User: The target is a lipocalin-like domain-containing protein from Capnocytophaga: MRKLVGLAAVLALMGACSKKNASLEGNWKIGTITVNGKTQPLDDCTQKTYLSFGKDSITYHSFVAFDNCKENISSLAYVATSDSIKVTNELKRIERSHYQIKGDTLTITDEAEIRGQKLVSKVKLIRMTSDK

The starting binder is an antibody Fv: VH: QVQLVQSGAEVKKPGASVKVSCKASGYGLFDRFIHWVRQAPGQGLEWMGYIDRHTGGAKYNEKFRGKATMTSDTSASTAYMELSSLRSDDTAVYYCARGVGQLLILFYWGQGTTVTVSS VL: DIVMTQSPSTLSASVGDRVTITCKASQDINEYLAWYQQKPGKAPKLLISDADTLLSGVPSRFSGSGSGTEFTLTISSLQPDDFATYFCQQYLKSPATFGQGTKLEIK

Backbone model:
Amino acid sequence: MRKLVGLAAVLALMGACSKKNASLEGNWKIGTITVNGKTQPLDDCTQKTYLSFGKDSITYHSFVAFDNCKENISSLAYVATSDSIKVTNELKRIERSHYQIKGDTLTITDEAEIRGQKLVSKVKLIRMTSDK
Amino acid sequence: QVQLVQSGAEVKKPGASVKVSCKASGYGLFDRFIHWVRQAPGQGLEWMGYIDRHTGGAKYNEKFRGKATMTSDTSASTAYMELSSLRSDDTAVYYCARGVGQLLILFYWGQGTTVTVSS
Amino acid sequence: DIVMTQSPSTLSASVGDRVTITCKASQDINEYLAWYQQKPGKAPKLLISDADTLLSGVPSRFSGSGSGTEFTLTISSLQPDDFATYFCQQYLKSPATFGQGTKLEIK
């Protein structure tokens, strides 16, 4: 259990923060998608997909096979807590996904249930190096 | 909580067109795509394609190129599929469905829209 | 396109029977196969992903197996609620394709 006791204590008195050591901001390349623990296939275009998390928006850089793998860009507003990403959808309703950052891996988890049928999906993304 | 609600049944004459709507709710971060699946009476299921609701880009099964046009209205969280130049063999139930992200496995299905084409 | 062929097209069985439905892919799809159940007038319901993984809430009497080009869905002890049509679907490559269906009828 390692604490930043000396320096962190001074900063805590000044800013009153819980140290969440992982930052969502940056670029994240899609790695794997699992559904109920099983890795799913991704076509070559989809594998190029990456997300850019800014301060208050997520920009999707999607690549779609039907258009010769051309980049499609869209953005959504988001707010994050320590373990959740909240996105306001087109109807101005908030959708929540759980997330965890471990090293350079971002895991986003969605759970859905309808009529007793449960689906747990996990998208693992890898932090991109400083290449635009 | 996830729901896909489709427009009601349609009866059309040959040569007309029809536009089926699919209103979707309960999105995760990667749930942008709405898929369309056809089922003719007493027949199996045919994947028609999907649309990216955010960009309007669509991927079509080659079989339905020129017959189906997929569009979306992000302000209403609704996807549309228009079938043109209807013939009697376009009579079918049309489902919208979605999976997880860009996966072709279809976890959530709308209730279906019956389109009947008769002279 | 990957062609999915189910057999049999119709299966008659009694409550309590063990039934097996097969699905053959025209090319190697690894384990990227789903099974759906459809009752008359209703949308299909996903039962199994990845050839062998039951979704939550699906009764344990359902099981799937296979990889590559040959796959099976097994119901170990048929219940009245299981009389329906079953479809397999490959999702390795676009376009996604379905088997023609197997109608499971009460004997």

Where does it sit?

Model: Heavy-chain loops lie against the target's strands, while the light chain meets the regions around target Lys38 and Lys118. All structures and outcomes here are predictions, not experimental results. Numbering is sequential along each chain, and residues without a heavy-chain or light-chain label are the target's.

User: The first design has heavy-chain glycine in place of Asp31, threonine in place of Ala58, isoleucine in place of Val100 and phenylalanine in place of Gly101. The old valine contacts Ser121, and the alanine grazes Phe66. Does this improve or worsen predicted binding?

Model: It improves it greatly and becomes the baseline. The phenylalanine rests against Ile30, Ile33, Thr46 and Thr49, while the isoleucine keeps Ser121. Covering that largely nonpolar patch probably helps, though no mutation is isolated.

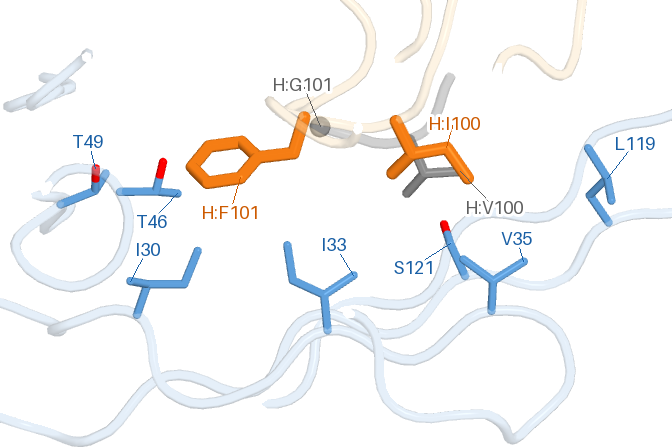
Heavy-chain isoleucine and phenylalanine replace Val100 and Gly101 near Ile30, Ile33 and Ser121, with old side chains gray, new ones orange and target residues blue. Throughout, dashed lines are the polar contacts of just the one model drawn; a bond that most other predictions lack is treated as absent in the text.

User: Light-chain Tyr32 contacts Pro41 and hydrogen-bonds to Thr39's backbone. Weaker or stronger with leucine in its place?

Model: Weaker, by prediction. Leucine keeps Pro41 but has no hydroxyl for the hydrogen bond, a plausible cost.

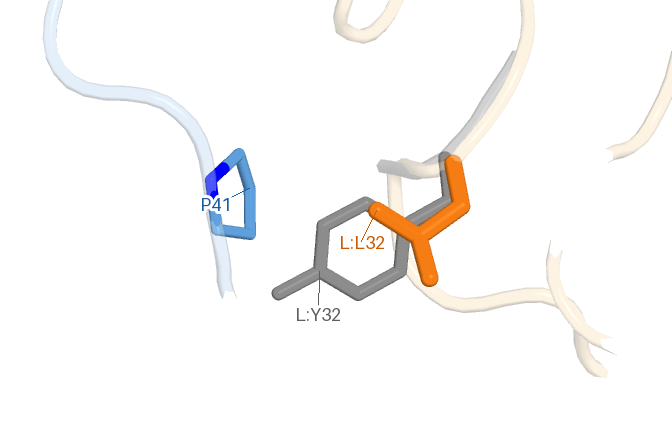
Leucine replaces light-chain Tyr32 near Pro41, with the old binder overlaid on the new pose.

User: Take leucine in place of heavy-chain Gly57, which lacks steady contacts, and tyrosine in place of light-chain Ser56, which hydrogen-bonds to Lys118's backbone. Claim: predicted binding about equals the baseline's. True or false?

Model: True, so the baseline stays. Leucine reaches Val64 and Asn72, and tyrosine lies against Lys118. Added packing may offset lost hydrogen bonding.

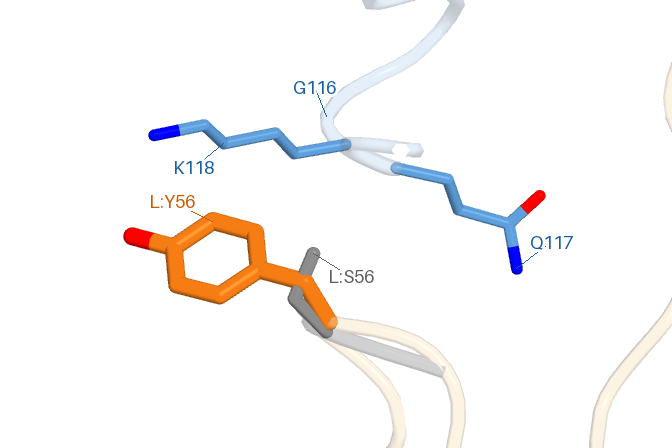
Tyrosine replaces light-chain Ser56 near Gly116, Gln117 and Lys118.

User: Would alanine in place of light-chain Leu92, which contacts Pro41, bind better or worse?

Model: Neither; the prediction is about the same, and leucine stays. Alanine only brushes Pro41, so that contact seems dispensable in this baseline.

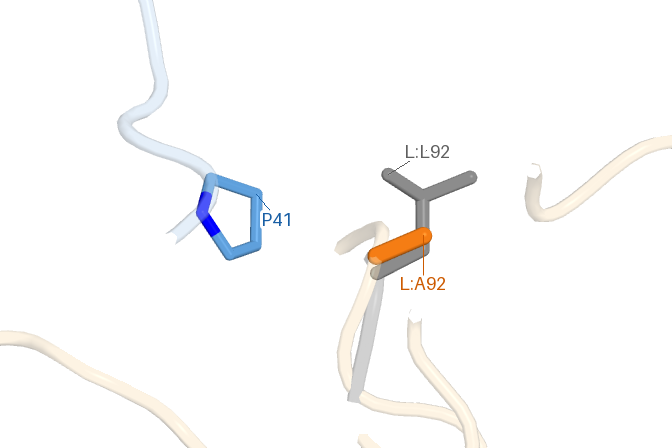
Alanine replaces light-chain Leu92 near Pro41.

User: Heavy-chain His54 contacts Leu76. Does leucine in its place improve or worsen binding?

Model: It improves predicted binding and joins the baseline. Leucine nestles against Tyr60, Ser74 and Leu76, and its backbone hydrogen-bonds to Ser74. A nonpolar side chain probably suits the aromatic and aliphatic neighbors.

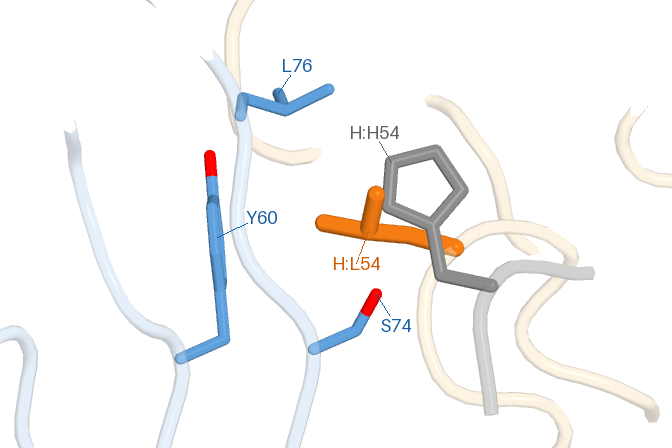
Leucine replaces heavy-chain His54 near Tyr60, Ser74 and Leu76.

User: Consider leucine in place of heavy-chain Phe30, heavy-chain Phe101 and light-chain Tyr32, plus glycine in place of heavy-chain Arg53. The aromatics contact patches around Ile108, Ile33 and Pro41 respectively, and the arginine pairs with Glu90. Weaker or stronger?

Model: Far weaker, as modelled. The pose shifts, the Glu90 salt bridge disappears, and heavy-chain Leu101 retains only Ile33, although heavy-chain Leu30 still packs and gains Asp110. Lost aromatic bulk and charge pairing may both matter.

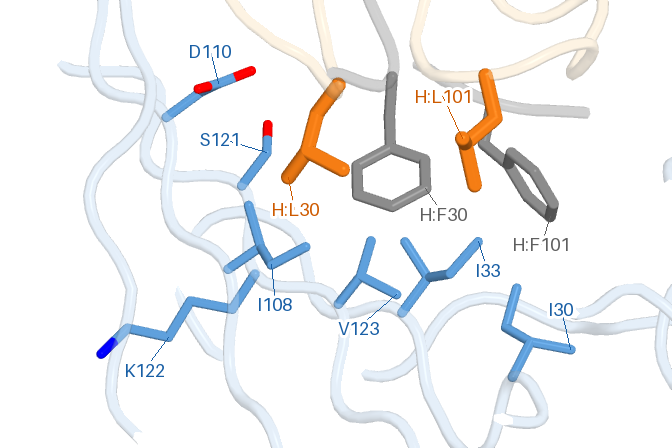
Leucines replace heavy-chain Phe30 and Phe101 near Ile33, Ile108 and Val123.

User: Return to alanine in place of light-chain Leu92, which still contacts Pro41. True or false: it binds about as well as the current baseline?

Model: False; it is predicted to bind worse. Alanine again only grazes Pro41, and the contacts don't explain why that costs more here.

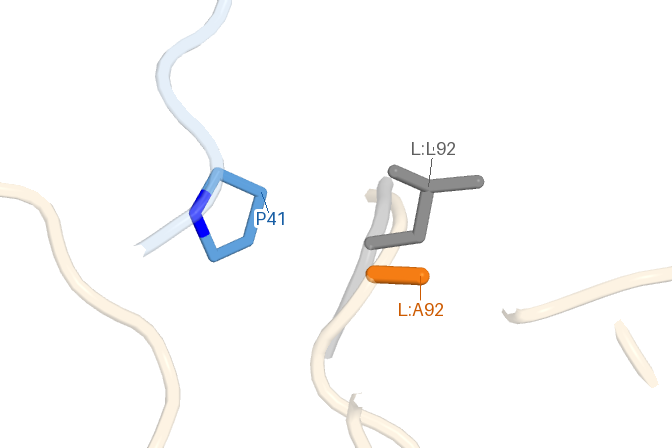
Alanine replaces light-chain Leu92 beside Pro41.

User: Now pair alanine in place of light-chain Leu92, Pro41's neighbor, with serine in place of heavy-chain Phe33, which has no lasting target contact. Better or worse?

Model: Neither; computed binding is about equal, and the baseline stands. Serine makes no steady contact either, but heavy-chain Phe30 gains Tyr60 and heavy-chain Phe101 gains Ser62. Loop adjustments may compensate for alanine's poor reach.

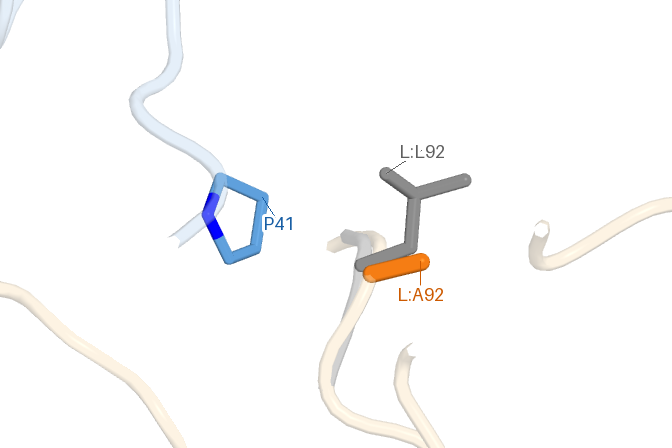
Alanine replaces light-chain Leu92 next to Pro41.

User: Take heavy-chain valine in place of Leu54 and asparagine in place of Ile105, with light-chain glutamine in place of Asp50 and glutamate in place of Ser56. The leucine contacts the Tyr60 patch, the isoleucine grazes Gln40, and the aspartate and serine hydrogen-bond to Gln40 and Lys118 respectively. Does predicted binding improve or worsen?

Model: It worsens greatly. Valine only skims Ser74, asparagine has no steady partner, and both light-chain hydrogen bonds disappear, though glutamine keeps Lys38. Any of these losses could contribute.

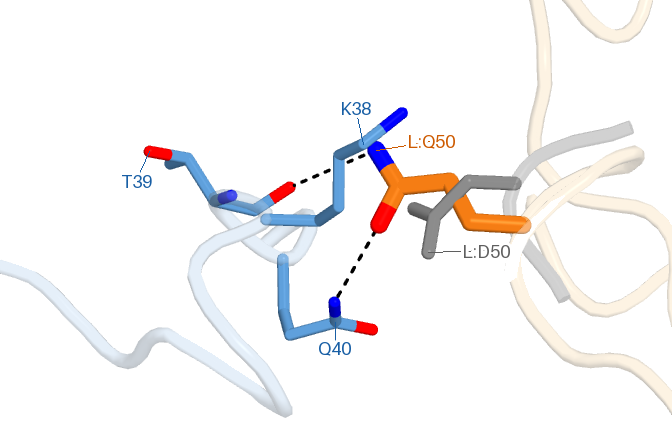
Glutamine replaces light-chain Asp50 near Lys38, Thr39 and Gln40.

User: Weaker or stronger: aspartate in place of heavy-chain Gly57, which now brushes Asn72?

Model: Weaker in the prediction. Aspartate contacts Val64 and hydrogen-bonds to Asn72, but heavy-chain Leu54 loses its Ser74 bond and heavy-chain Arg32 its Glu95 salt bridge. The local gain may disturb more useful interactions.

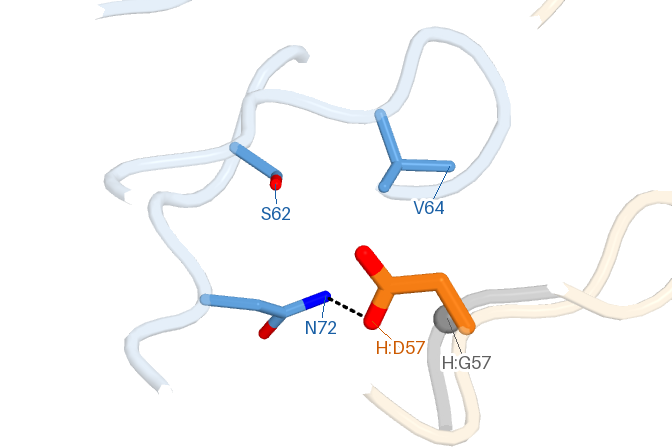
Aspartate replaces heavy-chain Gly57 near Ser62, Val64 and Asn72.

User: Heavy-chain Phe107 contacts Val35 and Leu119. Claim: leucine in its place binds about equally. True or false?

Model: False; predicted binding is far worse. Leucine keeps Leu119 but loses Val35, and heavy-chain Arg53's salt bridge to Glu90 also goes. The ring probably spans a nonpolar gap that leucine cannot.

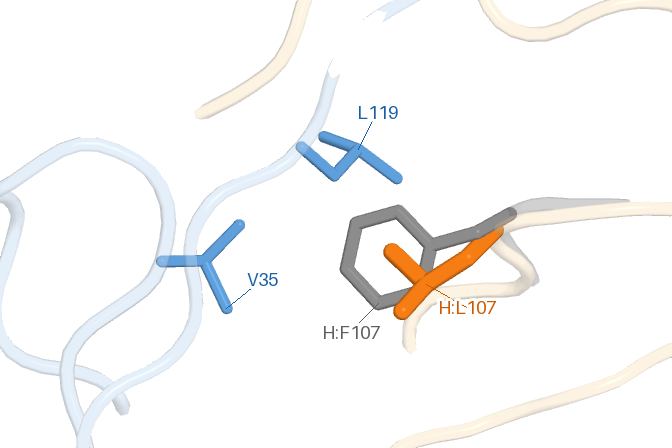
Leucine replaces heavy-chain Phe107 near Val35 and Leu119.

User: Consider glutamine in place of heavy-chain Leu54, on the Tyr60 patch, and glycine in place of light-chain Asp50, which meets Lys38 and Gln40. Better or worse than the baseline?

Model: Far worse, as computed. The pose shifts, and both new residues make only glancing contact. Lost nonpolar packing and hydrogen bonding may share the blame.

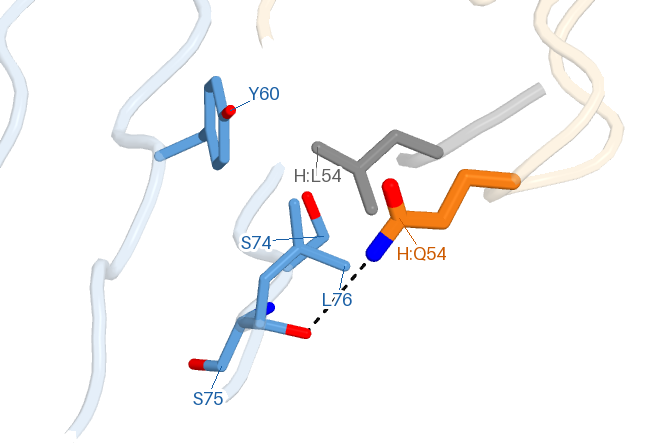
Glutamine replaces heavy-chain Leu54 near Tyr60, Ser74 and Leu76.

User: Take heavy-chain glutamate in place of Leu54, alanine in place of Gly57, valine in place of Ile100 and glycine in place of Phe101. The old residues lie by Tyr60, Asn72, Ser121 and Ile33 respectively. Does this improve or worsen binding?

Model: It sharply worsens predicted binding. Alanine contacts Asn72 and valine keeps Ser121, but glycine abandons the Ile33 patch and glutamate sits near Glu90. Lost packing and charge repulsion are plausible causes.

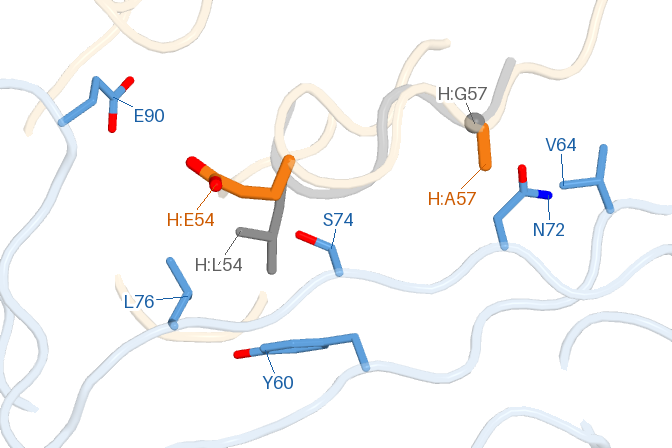
Heavy-chain glutamate and alanine replace Leu54 and Gly57 near Tyr60, Asn72 and Glu90.

User: Weaker or stronger: serine in place of heavy-chain Phe33, which lacks steady target contact, plus histidine in place of light-chain Tyr91, which contacts Pro41?

Model: Stronger by prediction, making this the baseline. Histidine only brushes Gln40 and Pro41, and serine has no steady partner. However, heavy-chain Gly28 and Leu29 gain backbone hydrogen bonds to target Glu95 and Asp110, and heavy-chain Phe30 gains Tyr60. The benefit may be indirect, and neither mutation earns sole credit.

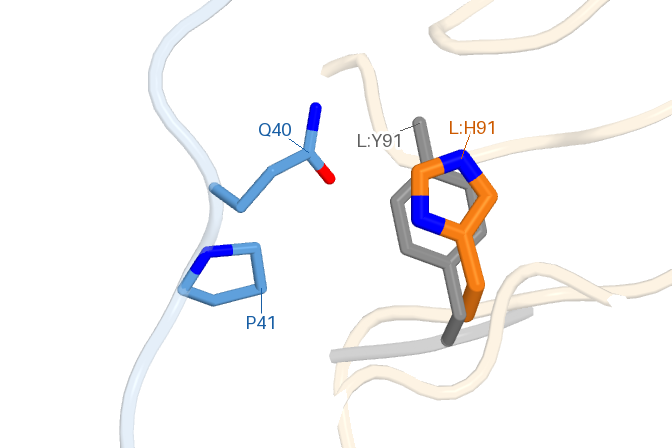
Histidine replaces light-chain Tyr91 near Gln40 and Pro41.

User: Consider isoleucine in place of heavy-chain Gln102, which hydrogen-bonds to Thr46 and Phe63's backbone, and glutamine in place of light-chain Ser56, now grazing Gly116 through Lys118. True or false: binding is about equal?

Model: False; it is expected to be worse. Isoleucine touches Thr46 but loses both hydrogen bonds, perhaps outweighing the new glutamine's packing and backbone bond with Lys118.

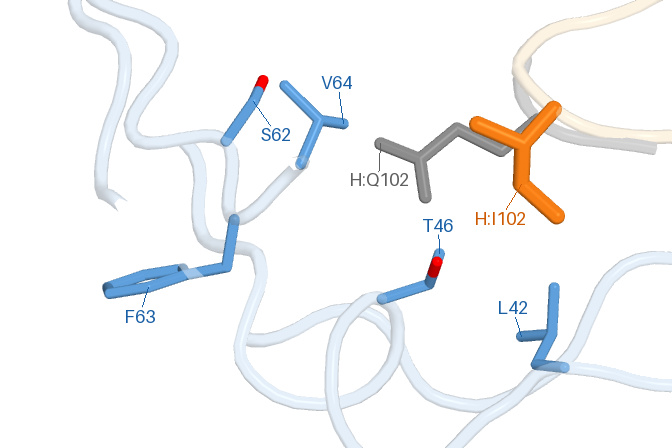
Isoleucine replaces heavy-chain Gln102 near Thr46 and Phe63.

User: Which design is best overall?

Model: The current baseline, predicted to bind far better than the start: VH: QVQLVQSGAEVKKPGASVKVSCKASGYGLFGRSIHWVRQAPGQGLEWMGYIDRLTGGTKYNEKFRGKATMTSDTSASTAYMELSSLRSDDTAVYYCARGIFQLLILFYWGQGTTVTVSS VL: DIVMTQSPSTLSASVGDRVTITCKASQDINEYLAWYQQKPGKAPKLLISDADTLLSGVPSRFSGSGSGTEFTLTISSLQPDDFATYFCQQHLKSPATFGQGTKLEIK

It carries heavy-chain Gly31, Ser33, Leu54, Thr58, Ile100 and Phe101, plus light-chain His91.

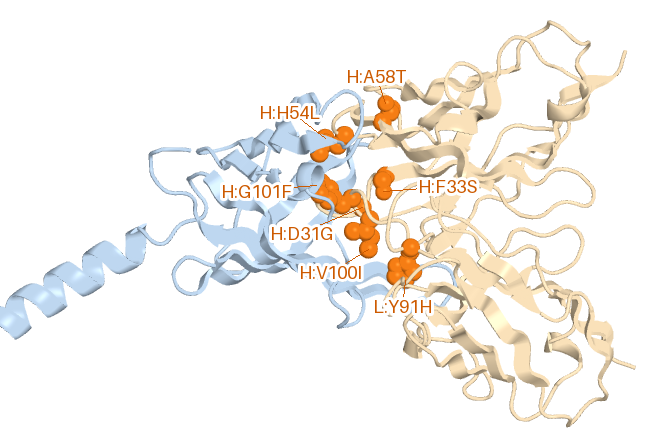
The final complex shows the target in pale blue, the binder in pale orange and the mutated side chains as orange spheres.

User: What does this target want from a binder?

Model: The predictions favor substantial nonpolar side chains: heavy-chain Leu54 against target Tyr60 and Leu76, and heavy-chain Phe107 across target Val35 and Leu119. Combined mutations also point to heavy-chain Phe101 on the Ile33 patch. Heavy-chain Leu29 and Phe30 pack around target Ile108, though neither is tested alone.

Around this core, the predictions favor hydrogen bonding from light-chain Tyr32 and, less certainly, heavy-chain Gln102 and light-chain Asp50, with heavy-chain arginines facing target Glu90 and Glu95. They disfavor swapping the core aromatics for smaller residues, aspartate at heavy-chain position 57, and designs with a shorter, polar or acidic residue at heavy-chain position 54.